The starting design is a 69-residue minibinder against a sulfurtransferase from Herpotrichiellaceae. Its two strands and first helix lie across a largely helical patch of the target, while the strands and second helix also meet the target's N-terminal region.

Target sequence: MPLRQPKRHFTTSWSAQKDESSSFSSSAQQSRLYTFDDVQSLSSAPSPNRILIDVREPSELQATGKIPNSKNLPITSAADGFFLPADEFEERFGFEKPGKEDEVIFYCKAGVRSRAAARLASQAGFGGTVGEFPGSWVEWSDKGGEVERVK

Starting binder: RYYALIWRNGGRWYDLIVPASRADPKDVEVFRRLARILRSRGLEVFVVEDASDEELEELLRRMERFLRQ

Co-folded model of the target and the binder:
């Protein structure tokens, strides 16, 4: 997939995204795609600079649990959070707003909301490096990933 | 068939294009809410819901023609 495109037309971008091999990887420079194994490693050895974020609503986490050590930023109810100043963000969501030196990795139920979150993060300057776990909760659950229960 | 959110920021076009087969009702609501948030921040946003391949291609061609002005 070509990564050198100083100027792109939507028609060119759309044609590349329509191709099955490029439909989810056409924006590789804007966000990185993480596998189950990548997320399992990140979850089991958490780091302050690599932040796994569940963008489902809290009721979904309560029903299923979440990936261990992930943070919650509910995109449906709180997408404006991406644009909050750091002190307001932390007060509202209970964790430090990711900075330019942090990598943020989004997941949701099945990859759609997390792709939207990655796009918003890029628009807001939220974090430094933006990634996604496209298999999300469905893949995590299906492959027997460890579950952290939410009260 | 596709859901598409297309917007302009800083002279660049951005997109979020999702096959309808992968979007449940919660995903569609996120799509609409994102459009409202981006517009409330002053961005040009185009929304296409449940579009065929041809309809989406026509939209992108119109966007491309607009950029040449």
């Amino acid at each position: 997939m070509p990564l050198r495109q100083p100027k792109r037309h939507f028609t060119t971008s759309w044609s590349a995204q329509k191709d099955e091999s490029s439909s989810f990887s056409s924006s590789a420079q804007q966000s990185r795609l993480y596998t189950f194994d990548d997320v399992q490693s990140l979850s089991s050895a958490p780091s302050p600079n690599r932040i796994l974020i569940d963008v489902r609503e809290p009721s979904e986490l309560q029903a299923t649990g979440k990936i261990p050590n992930s943070k919650n930023l509910p995109i449906t109810s709180a997408a404006d959070g991406f644009f909050l100043p750091a002190d307001e963000f932390e007060e509202r969501f209970g964790f430090e707003k990711p900075g330019k030196e942090d990598e943020v990795i989004f997941y949701c139920k099945a990859g759609v909301r997390s792709r939207a979150a990655a796009r918003l993060a890029s628009q807001a300057g939220f974090g430094g490096t933006v990634g996604e776990f496209p298999g999300s909760w469905v893949e995590w659950s299906d492959k027997g990933g460890e579950v952290e229960r939410v009260k | 068939r596709y859901y598409a959110l297309i917007w302009r920021n800083g002279g660049r076009w951005y997109d979020l294009i999702v096959p309808a087969s992968r979007a449940d009702p919660k995903d569609v609501e996120v799509f609409r809410r994102l459009a409202r948030i981006l517009r409330s921040r002053g961005l040009e946003v185009f929304v296409v819901e449940d579009a065929s391949d041809e309809e989406l291609e026509e939209l992108l061609r119109r966007m491309e023609r607009f950029l040449r002005q």

Every structure and binding outcome here is predicted, and none has been measured. Each variant makes substitutions in the current lead, the best binder so far, and is compared with it.

## Position 27, first helix

What does D27T do?

Prediction: The modelled interface deteriorates. Threonine still touches target Val112 but loses Asp27's salt bridge to target Arg113, suggesting that the negative charge matters.

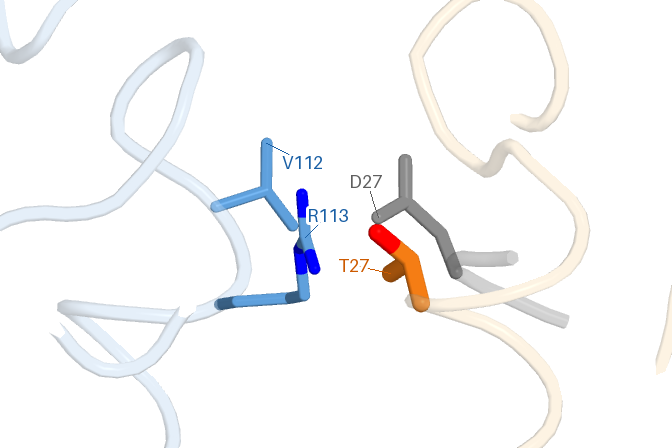
D27T beside target Val112 and Arg113, with the old side chain gray, the new one orange and target residues blue. Each close-up shows one of several predicted models, with close polar atoms joined by dashes; some don't hold up in repeat predictions, and the text doesn't count them.

## Position 41, first helix

How does R41L fare?

Prediction: The modelled interface holds steady, and the lead stays. Leucine rests against target Phe83 as arginine did, so this contact probably needs no charge.

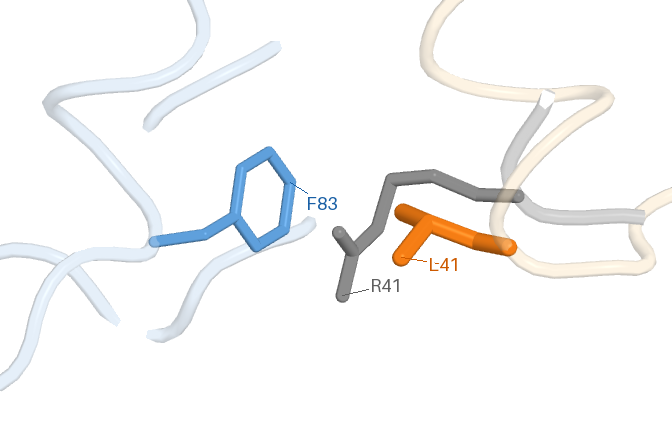
R41L beside target Phe83.

## Positions 41 and 56

What about R41N together with L56R?

Prediction: This pair makes the modelled interface deteriorate. Binder Asn41 still meets target Phe83, but in the second helix Arg56 gives up leucine's packing against target Trp14, and the binder shifts. That loss may contribute, though neither substitution is tested alone.

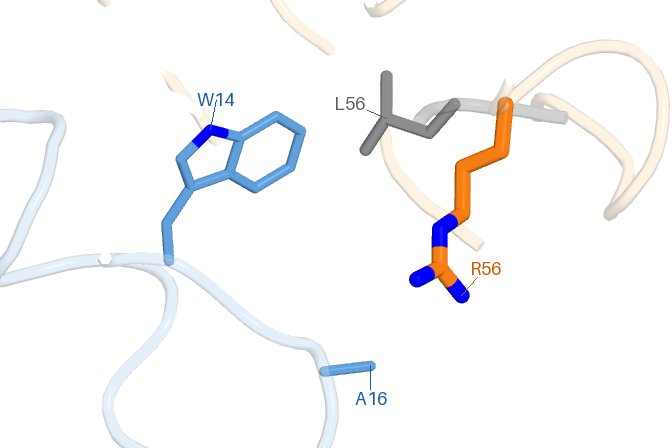
L56R with target Trp14 and Ala16.

## Position 53, second helix

Does D53N make a difference?

Prediction: The modelled interface rates about the same. The binder repositions, but neither aspartate nor its neutral counterpart keeps a steady contact with the target.

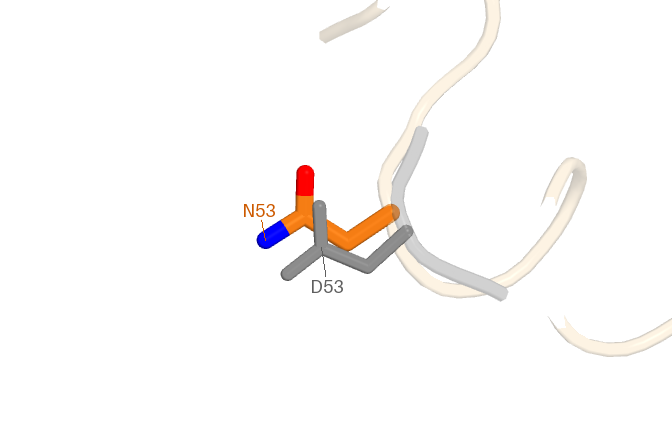
D53N, with the old binder laid onto the new pose and no target residue close enough to draw.

## Position 7, first strand

What follows from W7V?

Prediction: The modelled interface deteriorates sharply. Binder Trp7 lies against target Arg119 and Gln123 and hydrogen-bonds to the latter. Valine has neither the broad ring nor its hydrogen-bond donor, which may be why the binder can no longer be placed reliably.

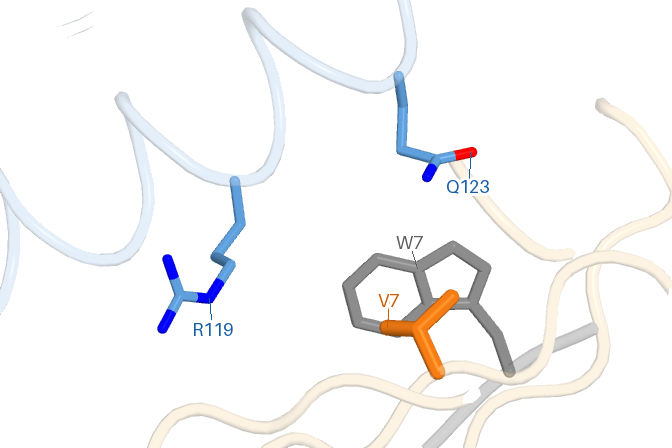
W7V with target Arg119 and Gln123.

## Position 13, second strand

How does W13F compare?

Prediction: Here the modelled interface deteriorates. The smaller ring meets target Phe24 instead of Phe10, the pose moves, and binder Tyr14 loses target Gln123. The two aromatics seem not to be interchangeable here.

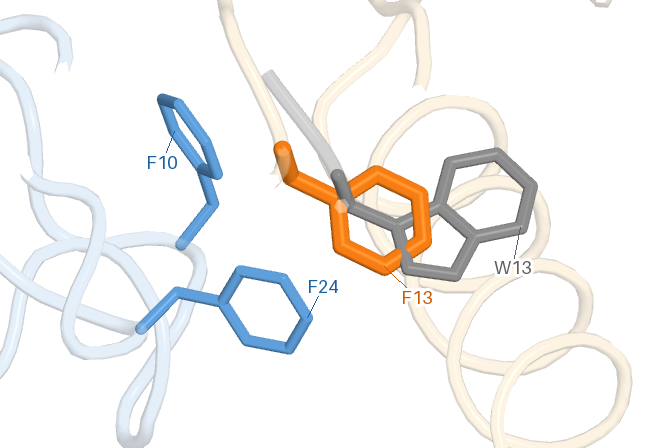
W13F with target Phe10 and Phe24.

## Position 27 again

And D27L?

Prediction: The modelled interface deteriorates greatly, leaving the pose uncertain. Leucine is close to aspartate in size but cannot form its salt bridge with target Arg113. As with threonine, the missing charge is a likely cause.

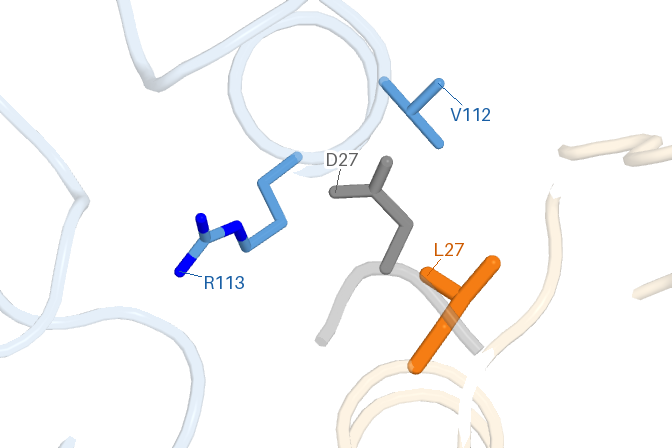
D27L beside target Val112 and Arg113.

## Positions 18 and 64

What happens with V18A plus E64F?

Prediction: The modelled interface deteriorates, and no dependable pose emerges. Alanine trims a strand side chain that touched target Val112, while phenylalanine replaces a second-helix glutamate that hydrogen-bonded to target Thr11. Either could be responsible.

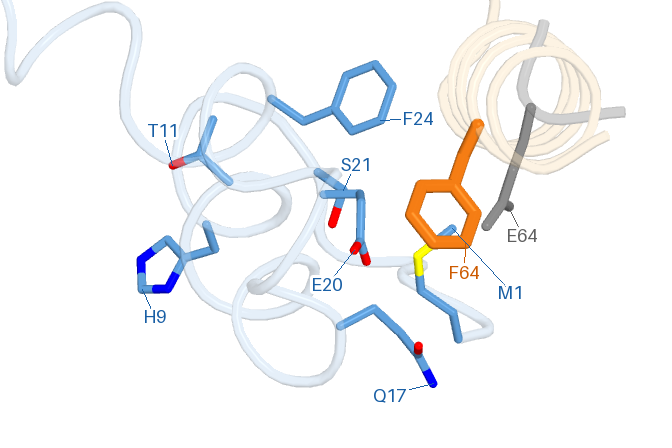
E64F with target Met1, His9, Thr11, Gln17, Glu20, Ser21 and Phe24.

## Position 17, second strand

What is the effect of I17Y?

Prediction: With tyrosine, the modelled interface deteriorates and the binder's placement becomes doubtful. Binder Ile17 sits against target Trp14, where a larger, more polar ring may fit poorly.

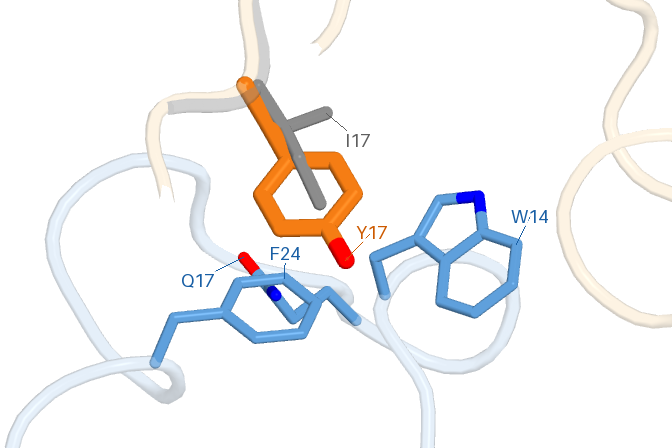
I17Y with target Trp14, Gln17 and Phe24.

## Position 26, first helix

Does K26N change things?

Prediction: The modelled interface is about as good as before, although the pose shifts. Lysine only grazes target Glu60 and asparagine finds no lasting partner, so little seems to be lost.

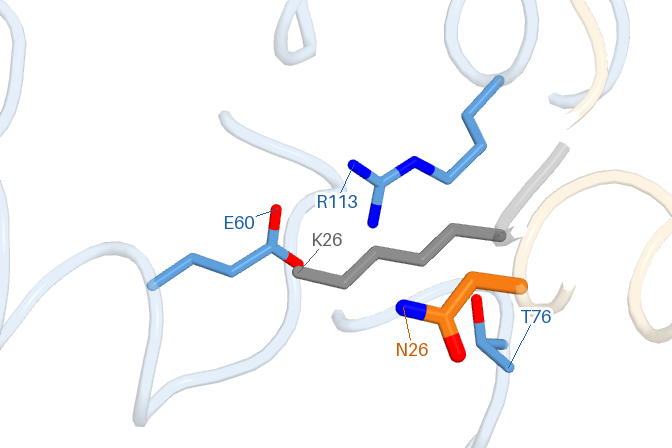
K26N with target Glu60, Thr76 and Arg113.

## Position 60, second helix

How does L60N turn out?

Prediction: It leaves the modelled interface roughly level. Leucine touches target Phe10 and Trp14, while asparagine keeps only Trp14. New contacts from binder Tyr2 to target Lys18 and binder Ile6 to target Trp14 may compensate.

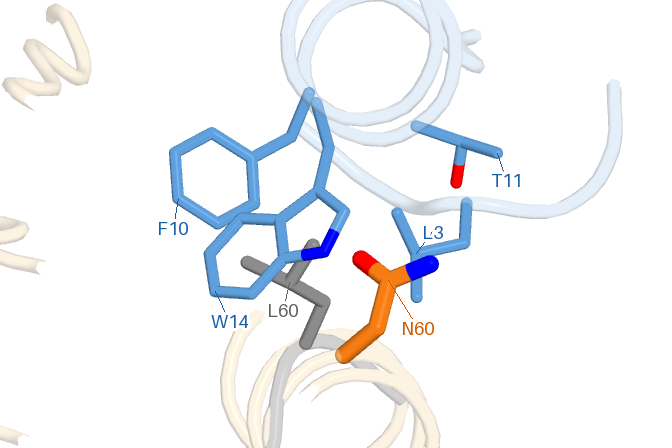
L60N with target Leu3, Phe10, Thr11 and Trp14.

## Positions 15 and 38

What do D15P and L38R do together?

Prediction: The modelled interface deteriorates severely, with no trustworthy pose. Binder Asp15 hydrogen-bonds to target Gln17 and makes a backbone hydrogen bond with target Arg119. Proline, lacking a backbone NH, may disrupt that strand. Arginine adds charge where first-helix Leu38 brushed target Leu120, and the two effects cannot be separated.

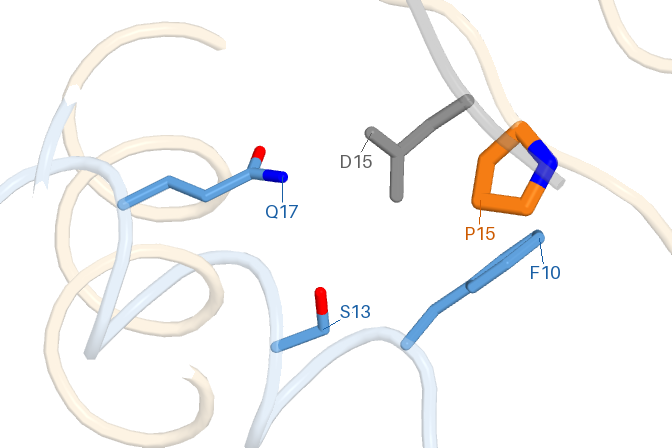
D15P, laid onto the earlier design's pose, with target Phe10, Ser13 and Gln17.

## Position 33, first helix

What comes of R33V?

Prediction: The modelled interface improves greatly, and this variant becomes the current lead. Valine gives up arginine's hydrogen bond to the backbone of target Thr76 but still packs against that residue. The binder shifts, and its Lys26 now meets target Arg113. A compact side chain may let the helix settle better against the target loop.

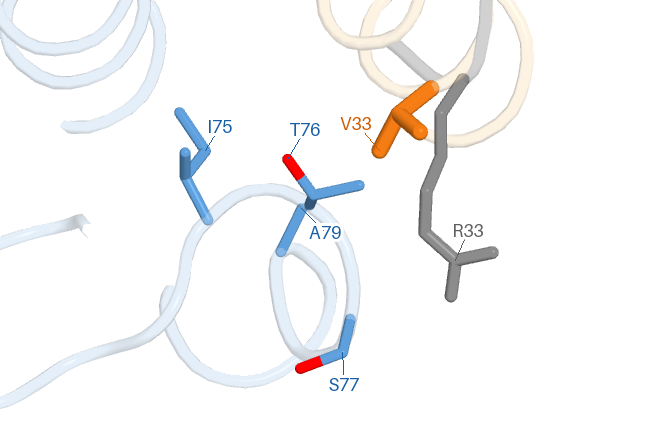
R33V with target Ile75, Thr76, Ser77 and Ala79.

## Positions 37 and 67

With R33V in place, what do I37L and L67A do?

Prediction: The modelled interface improves, and both are carried forward. First-helix Leu37 touches target Ala79, Asp80 and Phe83, as isoleucine did, while second-helix position 67 has no steady contact before or after. As the pose adjusts, binder Tyr14 gains target Ser122, and binder Asn9 trades its hydrogen bond to target Gln123 for packing. Neither substitution can be credited alone.

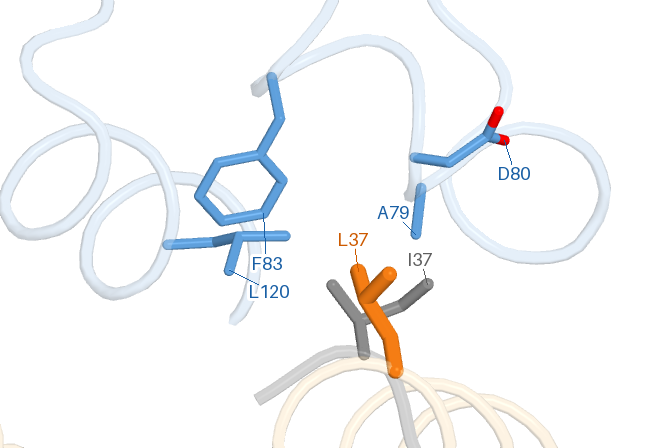
I37L with target Ala79, Asp80, Phe83 and Leu120.

## Position 26 again

How does K26Q fare on this lead?

Prediction: The modelled interface is essentially on a par, so lysine stays. Binder Lys26 now lies against target Glu60 and Arg113. Glutamine hydrogen-bonds to both and still packs against Arg113, apparently an even trade.

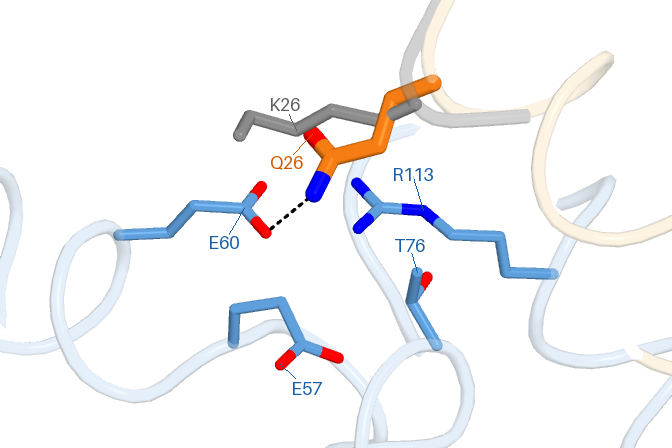
K26Q with target Glu57, Glu60, Thr76 and Arg113.

## Position 63, second helix

What about M63V?

Prediction: This substitution improves the modelled interface and joins the current lead. Neither methionine nor valine holds a steady contact with the target, so the contacts do not explain the gain.

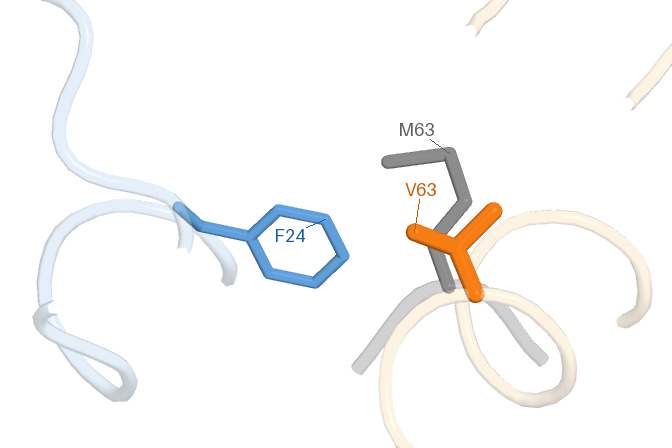
M63V with target Phe24.

## Position 38, first helix

What does L38P do?

Prediction: The modelled interface deteriorates steeply, and the lead keeps Leu38. Leucine only skims target Leu120 and Gln123, but proline loses even that, and neighbouring binder Leu37 parts from target Asp80 and Phe83. Proline probably distorts the helix.

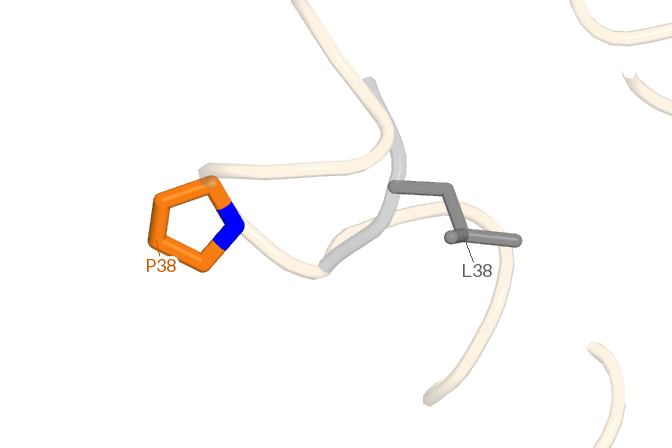
L38P, with the old binder laid onto the new pose and no target residue close enough to draw.

## What this target wants

The best design carries R33V, I37L, M63V and L67A. Its interface is confidently predicted and ranks far above the starting one.

Final binder: RYYALIWRNGGRWYDLIVPASRADPKDVEVFRVLARLLRSRGLEVFVVEDASDEELEELLRRVERFARQ

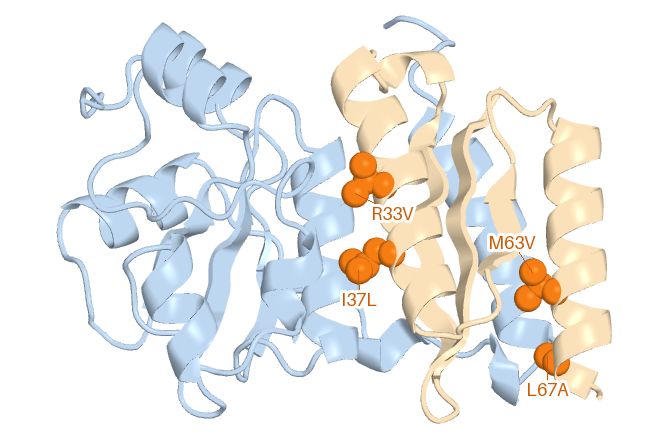
The final complex, with the target pale blue, the binder pale orange and side chains that differ from the start as orange spheres.

On the binder's strands, the predictions favor tryptophan at 7 against target Arg119 and Gln123, isoleucine at 17 against target Trp14, and tryptophan over phenylalanine at 13. Binder Asp15 keeps its backbone hydrogen bond to target Arg119, while the nonpolar binder residues Leu16 and Val18 cover target Val112, Arg115 and Ala116.

On the first helix, they favor a negative charge at 27, paired with target Arg113, and compact valine over arginine at 33. Binder Val30, Leu34 and Leu37 form a hydrophobic face toward target Ile75, Ala79, Phe83 and Leu120. On the second helix they prefer valine at 63, while alanine at 67 is supported only alongside Leu37. Binder positions 26, 41, 53 and 60 tolerate the single substitutions tried.

The predictions argue against shrinking binder Trp7, removing the charge of Asp27, enlarging Ile17 to tyrosine, or putting proline into the first helix at 38.